Biochemist: The target is 6-O-methylguanine-DNA methyltransferase from Geotrichum candidum, or possibly one domain of it: MVSDEAAQHYQLIYAAVRAVPAGRVTTYGRIAALTGRPRNARQVGYALKHLPRAEATTTTHFSTANVPWWRIIGSGGIVSMREAVADRDRQVEALQAEGVEVNGYKVDMRQYEWVLSQAQEEAVIDRLVSLE

The starting design is a 66-residue minibinder: VSREERDAYYQRELEAYAESPRYGLMSPLIRYHLRRYYRGYVEGGEAIDDAILAMIKRLFARIDAQ

This is the structural model for those sequences.
């Protein structure tokens, strides 16, 4: 079987997103940087859009059941303006269920942005390196 | 070990990987974080934290294990 480099990168993105704690958020750009491709924030969005649904298959270790895709938002705390309204509202509901305040599709990043300690960053990097 | 000696050591280590056959084993993930730590340490004038040094050594060890 032939490995796809894009599929490998998607796995790094999903693993990085899994590290974001409940009740915290981060940006597409921050996830892109953690995976070593800081200019690829758009590809983070595409990877999350293509995240396998939990009910669709058991052929992947990452799905909507174990990747907290709702914790990834736009810079400035903006819940994505490019998603369909229904999808945008689902993201807001998921954030609110974790106690994240959302006002007019915006999150106060000073309050809710995940600020990684050095130890947390090292743990994430180690996990990503182990997947390579 | 003086600060200047540590700076020179890590500069040589990064240059050695750029010039060696092992350079092709450096994934974008590893390359980005090594460069980021190196830049903060050498170019930014940051003191070497033992944790940062350990992470740099671990990343190089993974390249060597491939």
């Amino acid at each position: 079987m032939v490995s796809d480099e894009a599929a490998q990168h998607y796995q790094l993105i999903y693993a990085a997103v899994r590290a974001v704690p409940a009740g915290r958020v981060t940006t597409y750009g921050r996830i892109a940087a953690l995976t070593g491709r800081p200019r690829n924030a758009r590809q983070v969005g595409y990877a999350l859009k293509h995240l396998p649904r939990a009910e669709a298959t058991t052929t992947t270790h990452f799905s909507t059941a174990n990747v907290p895709w709702w914790r990834i938002i736009g810079s400035g705390g903006i819940v994505s303006m490019r998603e369909a309204v229904a999808d945008r509202d689902r993201q807001v509901e998921a954030l609110q269920a974790e106690g994240v305040e959302v006002n007019g599709y915006k999150v106060d990043m000073r309050q809710y942005e995940w600020v990684l300690s050095q130890a947390q960053e090292e743990a994430v990097i180690d996990r990503l390196v182990s997947l390579e | 070990v003086s600060r200047e000696e540590r700076d020179a050591y890590y500069q040589r280590e990064l240059e050695a990987y750029a010039e060696s056959p092992r350079y092709g084993l450096m994934s974008p993930l590893i390359r980005y974080h090594l460069r980021r730590y190196y830049r903060g340490y050498v170019e930014g004038g940051e003191a070497i934290d033992d944790a940062i040094l350990a992470m740099i050594k671990r990343l190089f060890a993974r390249i060597d294990a491939q």

Where does it sit?

Structural biologist: Its second and third helices lie against an acidic target helix spanning Q118 to S130, which also presents the nonpolar I125, L128 and V129. The site includes target E132 and the stretch from A33 to P38. All structures and outcomes here are computed predictions, not assay measurements.

Biochemist: Binder M55, in helix 3, rests against target E122 and I125. Would M55F hurt the predicted grip?

Structural biologist: No, it is expected to improve it, and this becomes the running best. F55 keeps those contacts and reaches target D126, while binder Y37 gains a hydrogen bond to target Q118. The ring probably covers the helix surface more fully.

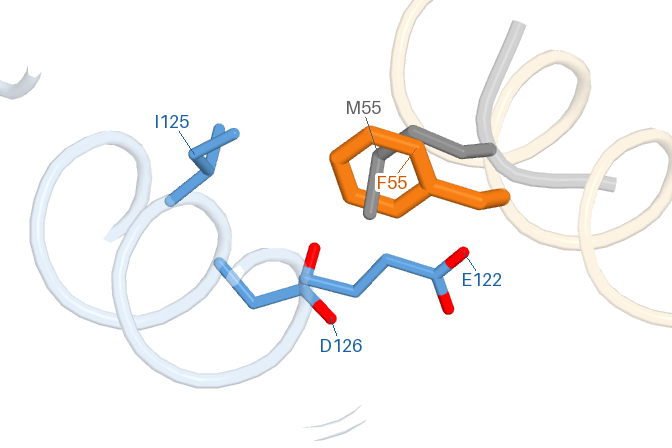
M55F is shown with target E122, I125 and D126, with the old side chain gray, the new one orange and target residues blue. Each close-up shows one of several predicted models, with close polar atoms joined by dashes; the discussion ignores those that don't recur across predictions.

Biochemist: Binder L59, in helix 3, grazes target I125 and V129. Does L59Q reduce predicted binding?

Structural biologist: Yes, it reduces it in the model, so L59 stays. Glutamine retains only a faint contact with V129. A polar amide may be poorly suited to the edge of this nonpolar patch.

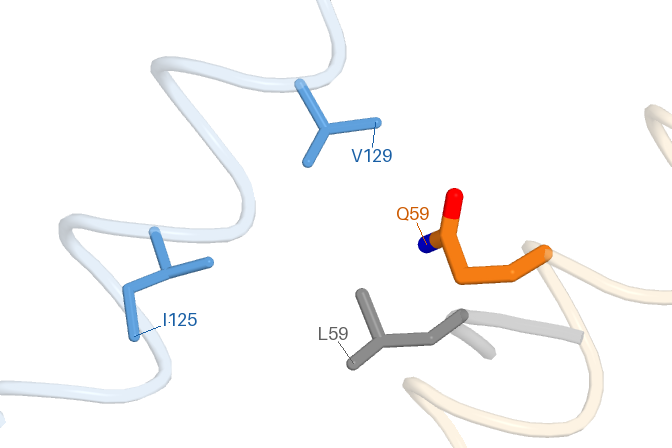
L59Q appears beside target I125 and V129.

Biochemist: Binder S27, in a loop, hydrogen-bonds to target E132, and binder A51, in helix 3, brushes target E122. Should S27D/A51V be avoided?

Structural biologist: Yes, predicted binding drops sharply, and no reliable pose emerges. Aspartate could repel E132, but neither mutation is tested alone.

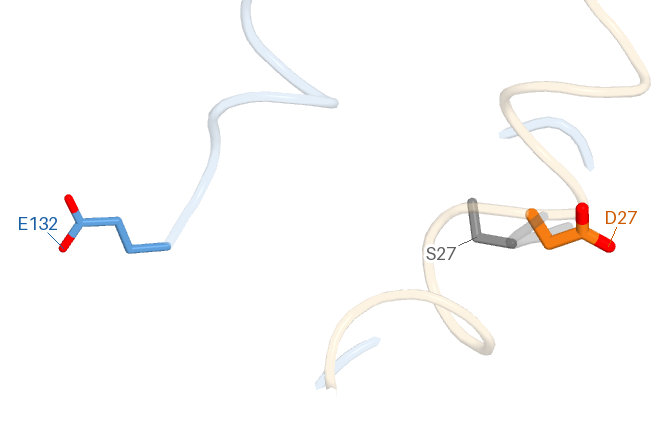
S27D is shown with target E132.

Biochemist: Binder H33, in helix 2, hydrogen-bonds to the backbone of target L34 and lies against L34 and I125. Binder R58, in helix 3, forms a salt bridge with target D126. Does H33F/R58Y weaken the modelled interaction?

Structural biologist: Yes, it is predicted to weaken greatly, leaving the binder's placement uncertain. Phenylalanine cannot make that hydrogen bond, and tyrosine lacks the charge for the bridge. Either loss could be responsible.

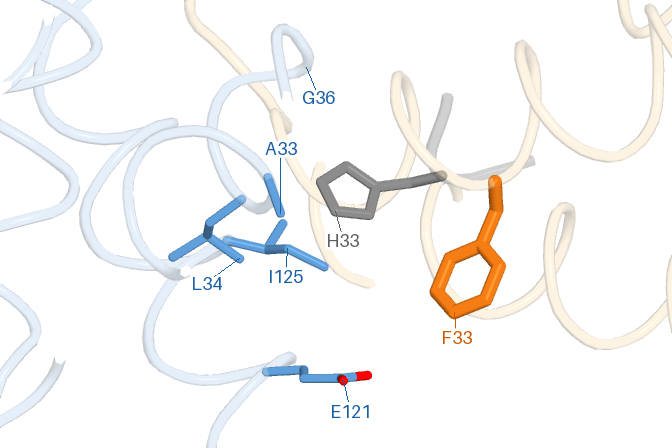
H33F appears among target A33, L34, G36, E121 and I125.

Biochemist: Binder L29, in helix 2, nestles among target T35, L128, V129 and E132. Would L29F hurt the predicted grip?

Structural biologist: Yes, it is expected to weaken binding severely. There is no dependable pose to inspect, but the rigid ring may be too bulky for the space leucine occupies.

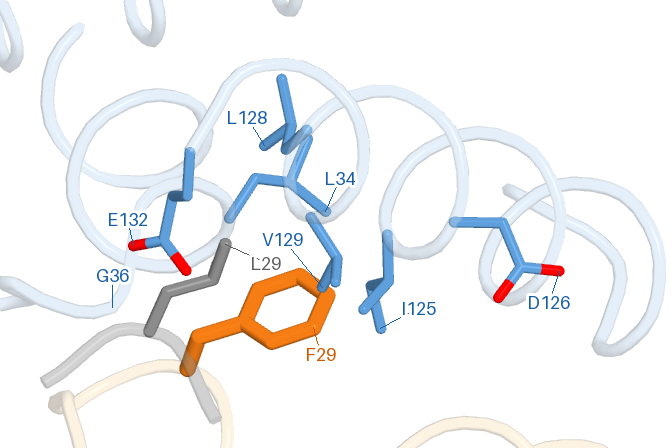
L29F is overlaid on the earlier design's pose, near target L34, L128, V129 and E132.

Biochemist: Take that same leucine along with binder R62, in helix 3, which touches target V129. Does L29S/R62S reduce predicted binding?

Structural biologist: Yes, computed binding falls steeply, with no convincing arrangement of the complex. Serine may underfill the space that phenylalanine seemed to crowd, although shortening R62 could also contribute.

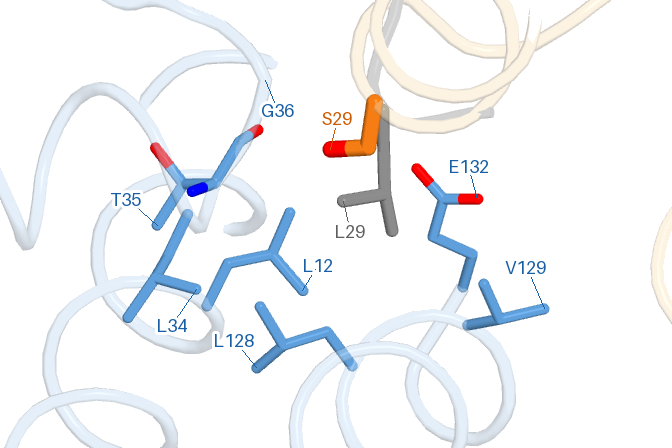
L29S is overlaid on the earlier design's pose, near target T35, L128, V129 and E132.

Biochemist: Binder G40, in helix 2, makes no consistent target contact. Should G40R be avoided?

Structural biologist: No, it boosts predicted binding and joins M55F in the running best. R40 hydrogen-bonds to target Q118. Elsewhere, binder R62 gains a hydrogen bond to the backbone of target E132, and binder I30 eases away from target V129. Arginine's reach probably helps, and replacing glycine may also steady the helix.

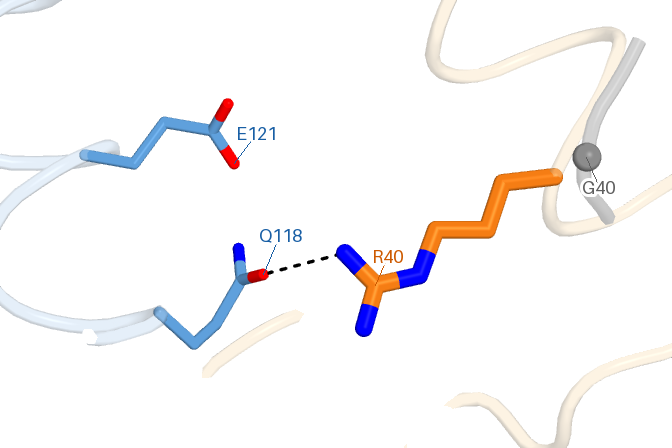
G40R is shown with target Q118 and E121.

Biochemist: Binder Y37, in helix 2, hydrogen-bonds to target Q118 and E121. Does Y37F weaken the modelled interaction?

Structural biologist: Yes, the predicted interaction is much weaker, and the binder cannot be placed reliably. Only the hydroxyl is removed, which suggests that its bonding to this polar part of the target is important.

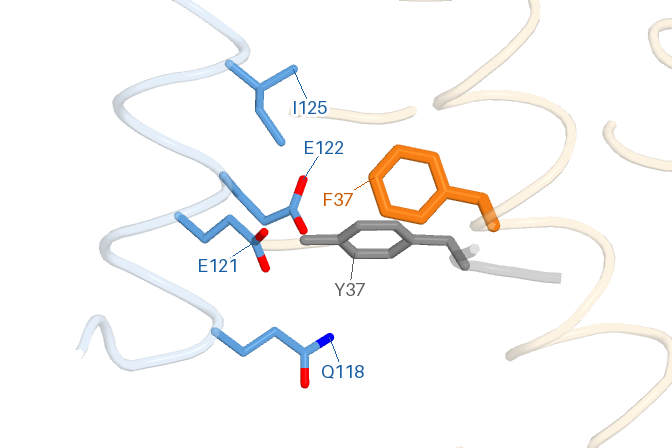
Y37F appears beside target Q118, E121, E122 and I125.

Biochemist: Binder Y32, in helix 2, lies over target A33, G36 and P38, while binder H33 meets target L34 and I125. Would Y32Q/H33R hurt the predicted grip?

Structural biologist: Yes, it is expected to weaken binding greatly. Q32 hydrogen-bonds to the backbone of target A33 and touches G36, while R33 forms a salt bridge with target E122 and touches I125. However, the contacts with target P38 and L34 disappear, binder F55 leaves target I125, and binder Y37 switches to target E122. The new polar bonds may not repay the lost packing, though the mutations' effects cannot be separated.

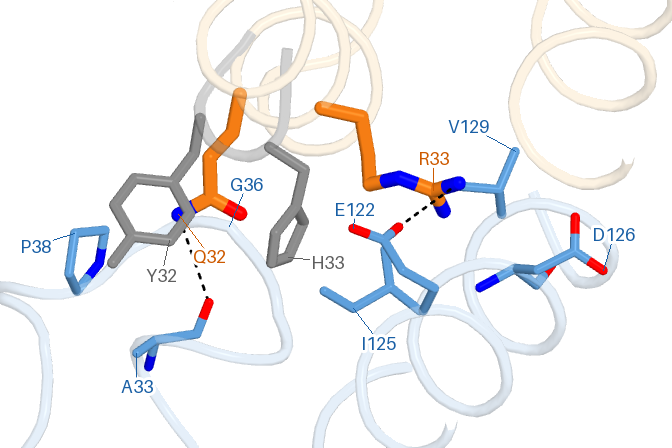
Y32Q/H33R is shown with target A33, G36, P38, E122 and I125.

Biochemist: Binder F55 covers target E122, I125 and D126. Does F55K reduce predicted binding?

Structural biologist: Yes, it reduces it heavily in the model, and no trustworthy pose results. Lysine might seem to suit the acidic neighbors, but nonpolar coverage of I125 probably matters more.

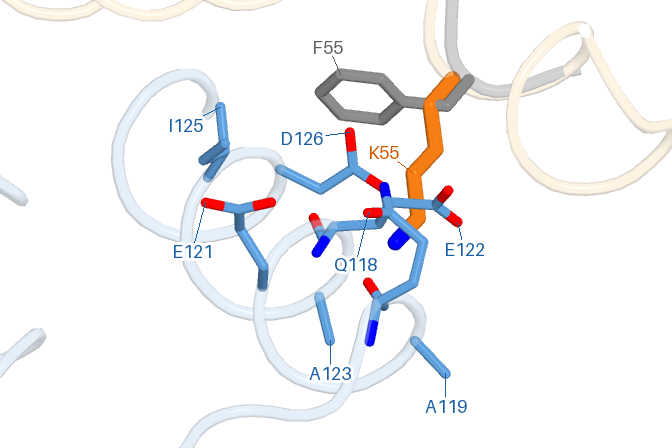
F55K is overlaid on the earlier design's pose, near target E122, I125 and D126.

Biochemist: What about the opposite charge in place of that ring? Should F55E be avoided?

Structural biologist: Yes, predicted binding drops steeply, again without a settled pose. Glutamate probably sacrifices packing and repels target E122 and D126. With both charges faring poorly, this position appears to prefer a hydrophobic side chain.

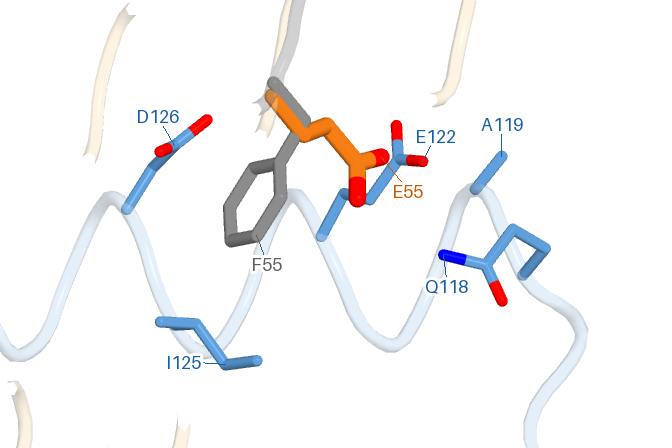
F55E is overlaid on the earlier design's pose, near target E122, I125 and D126.

Biochemist: Binder R58 pairs with target D126. Does R58S weaken the modelled interaction?

Structural biologist: Yes, it is predicted to weaken it, so R58 stays. Serine still hydrogen-bonds to D126, but binder F55 loses target I125, and binder Y37 trades target Q118 and E121 for E122. A short, neutral side chain seems an incomplete substitute for the salt bridge.

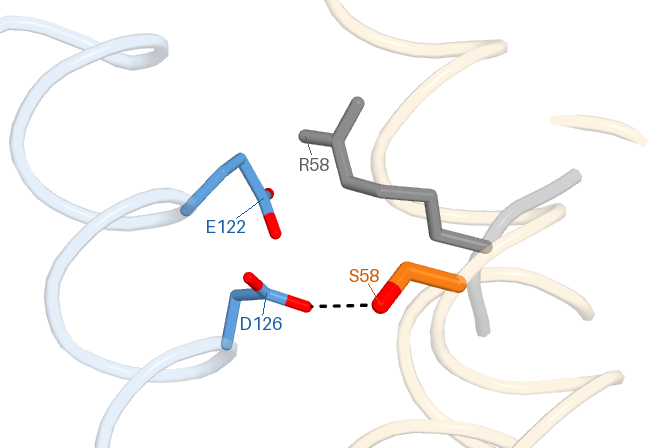
R58S appears beside target E122 and D126.

Biochemist: Binder I30, in helix 2, only skims target V129 and E132. Would I30E hurt the predicted grip?

Structural biologist: Yes, binding is expected to be far weaker, and the pose becomes uncertain. Even this marginal position may not tolerate a negative charge between nonpolar V129 and acidic E132.

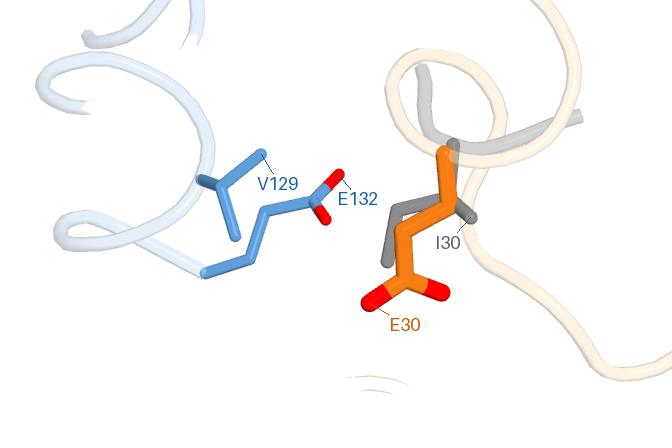
I30E is overlaid on the earlier design's pose, near target V129 and E132.

Biochemist: Binder R40 hydrogen-bonds to target Q118. Does R40H reduce predicted binding?

Structural biologist: Yes, computed binding declines, so R40 is kept. Histidine makes no lasting target contact, probably because it lacks arginine's reach.

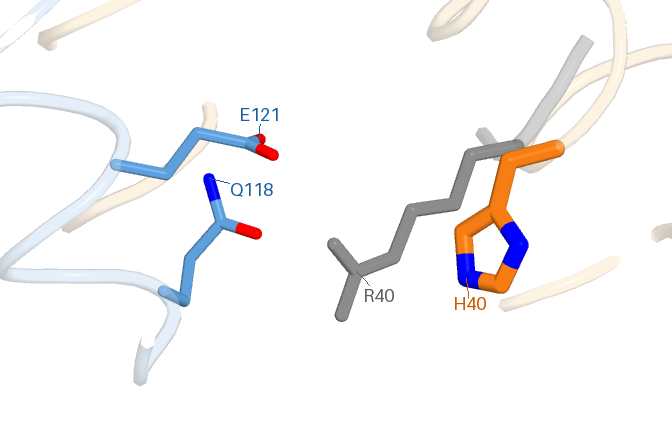
R40H is shown with target Q118 and E121.

Biochemist: Back to binder I30 and its light contact with target V129 and E132. Should I30W be avoided?

Structural biologist: Yes, predicted binding drops a long way. Yet tryptophan rests on V129 and hydrogen-bonds to E132, and binder Y41 gains a bond to target Q118. Binder Y37 does lose its bonds to target Q118 and E121, so the bulky ring may shift the binder at a cost to the other end of the interface.

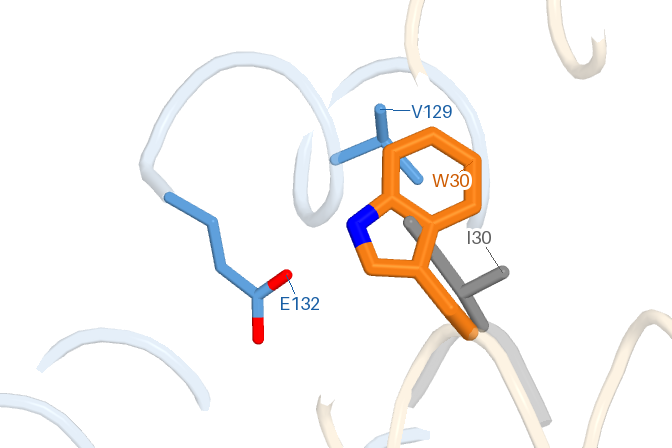
I30W appears beside target V129 and E132.

Biochemist: Binder E13, in helix 1, has no regular target contact, and binder I52, in helix 3, leans on target Q118. Does E13K/I52T weaken the modelled interaction?

Structural biologist: No, the predicted interaction tightens greatly, making this the running best. Binder T52 and Y41 hydrogen-bond to target Q118. Binder Y37 leaves target Q118 and E121 to bond with and lie against E122. Threonine may suit the polar Q118 better, while K13 could improve the overall charge match with this acidic site. Neither mutation can be credited alone, and a similar Y37 switch also appears in poorer designs.

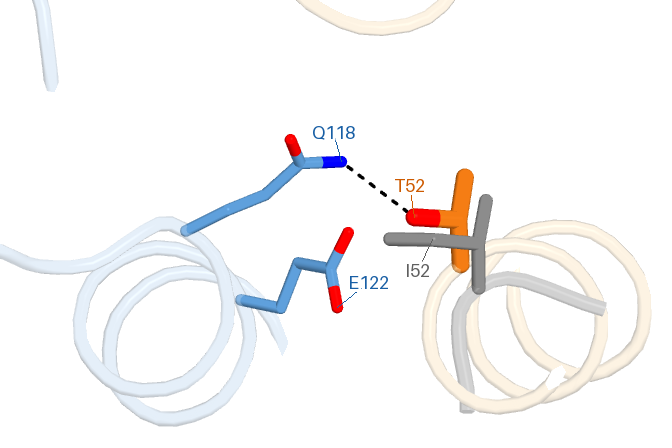
I52T is shown with target Q118 and E122.

Biochemist: Which design is best overall?

Structural biologist: The one carrying E13K/G40R/I52T/M55F. It is predicted to bind far better than the start, and its interface is modelled with confidence. Its sequence is: VSREERDAYYQRKLEAYAESPRYGLMSPLIRYHLRRYYRRYVEGGEAIDDATLAFIKRLFARIDAQ

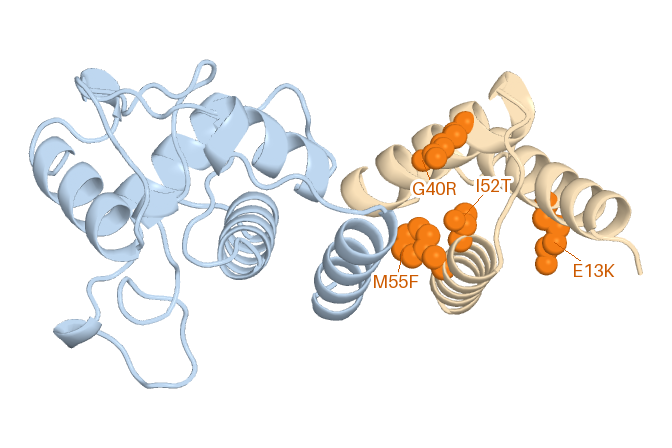
The whole final complex is shown with the target pale blue, the binder pale orange and the side chains that differ from the start as orange spheres.

Biochemist: So what does this target want from a binder?

Structural biologist: The predictions favor well-fitted hydrophobic packing bordered by polar bonds. On the binder, that means leucine at 29 against target L128 and V129, phenylalanine at 55 over target I125, and aliphatic side chains at 30 and 59. Around target Q118 and E122, they favor hydrogen-bonding groups: tyrosine's hydroxyl at 37 and a long arginine at 40, accompanied in the best design by binder Y41 and T52. Arginine at 58 complements target D126.

Binder S27, Y32, H33 and R62 also line the interface and seem worth keeping, though the evidence comes only from paired mutations. The predictions disfavor either charge at 55, bulky rings at 29 or 30, acidic groups near target E132, glutamine at 59, shorter replacements for the arginines at 40 and 58, and removal of the hydroxyl at 37.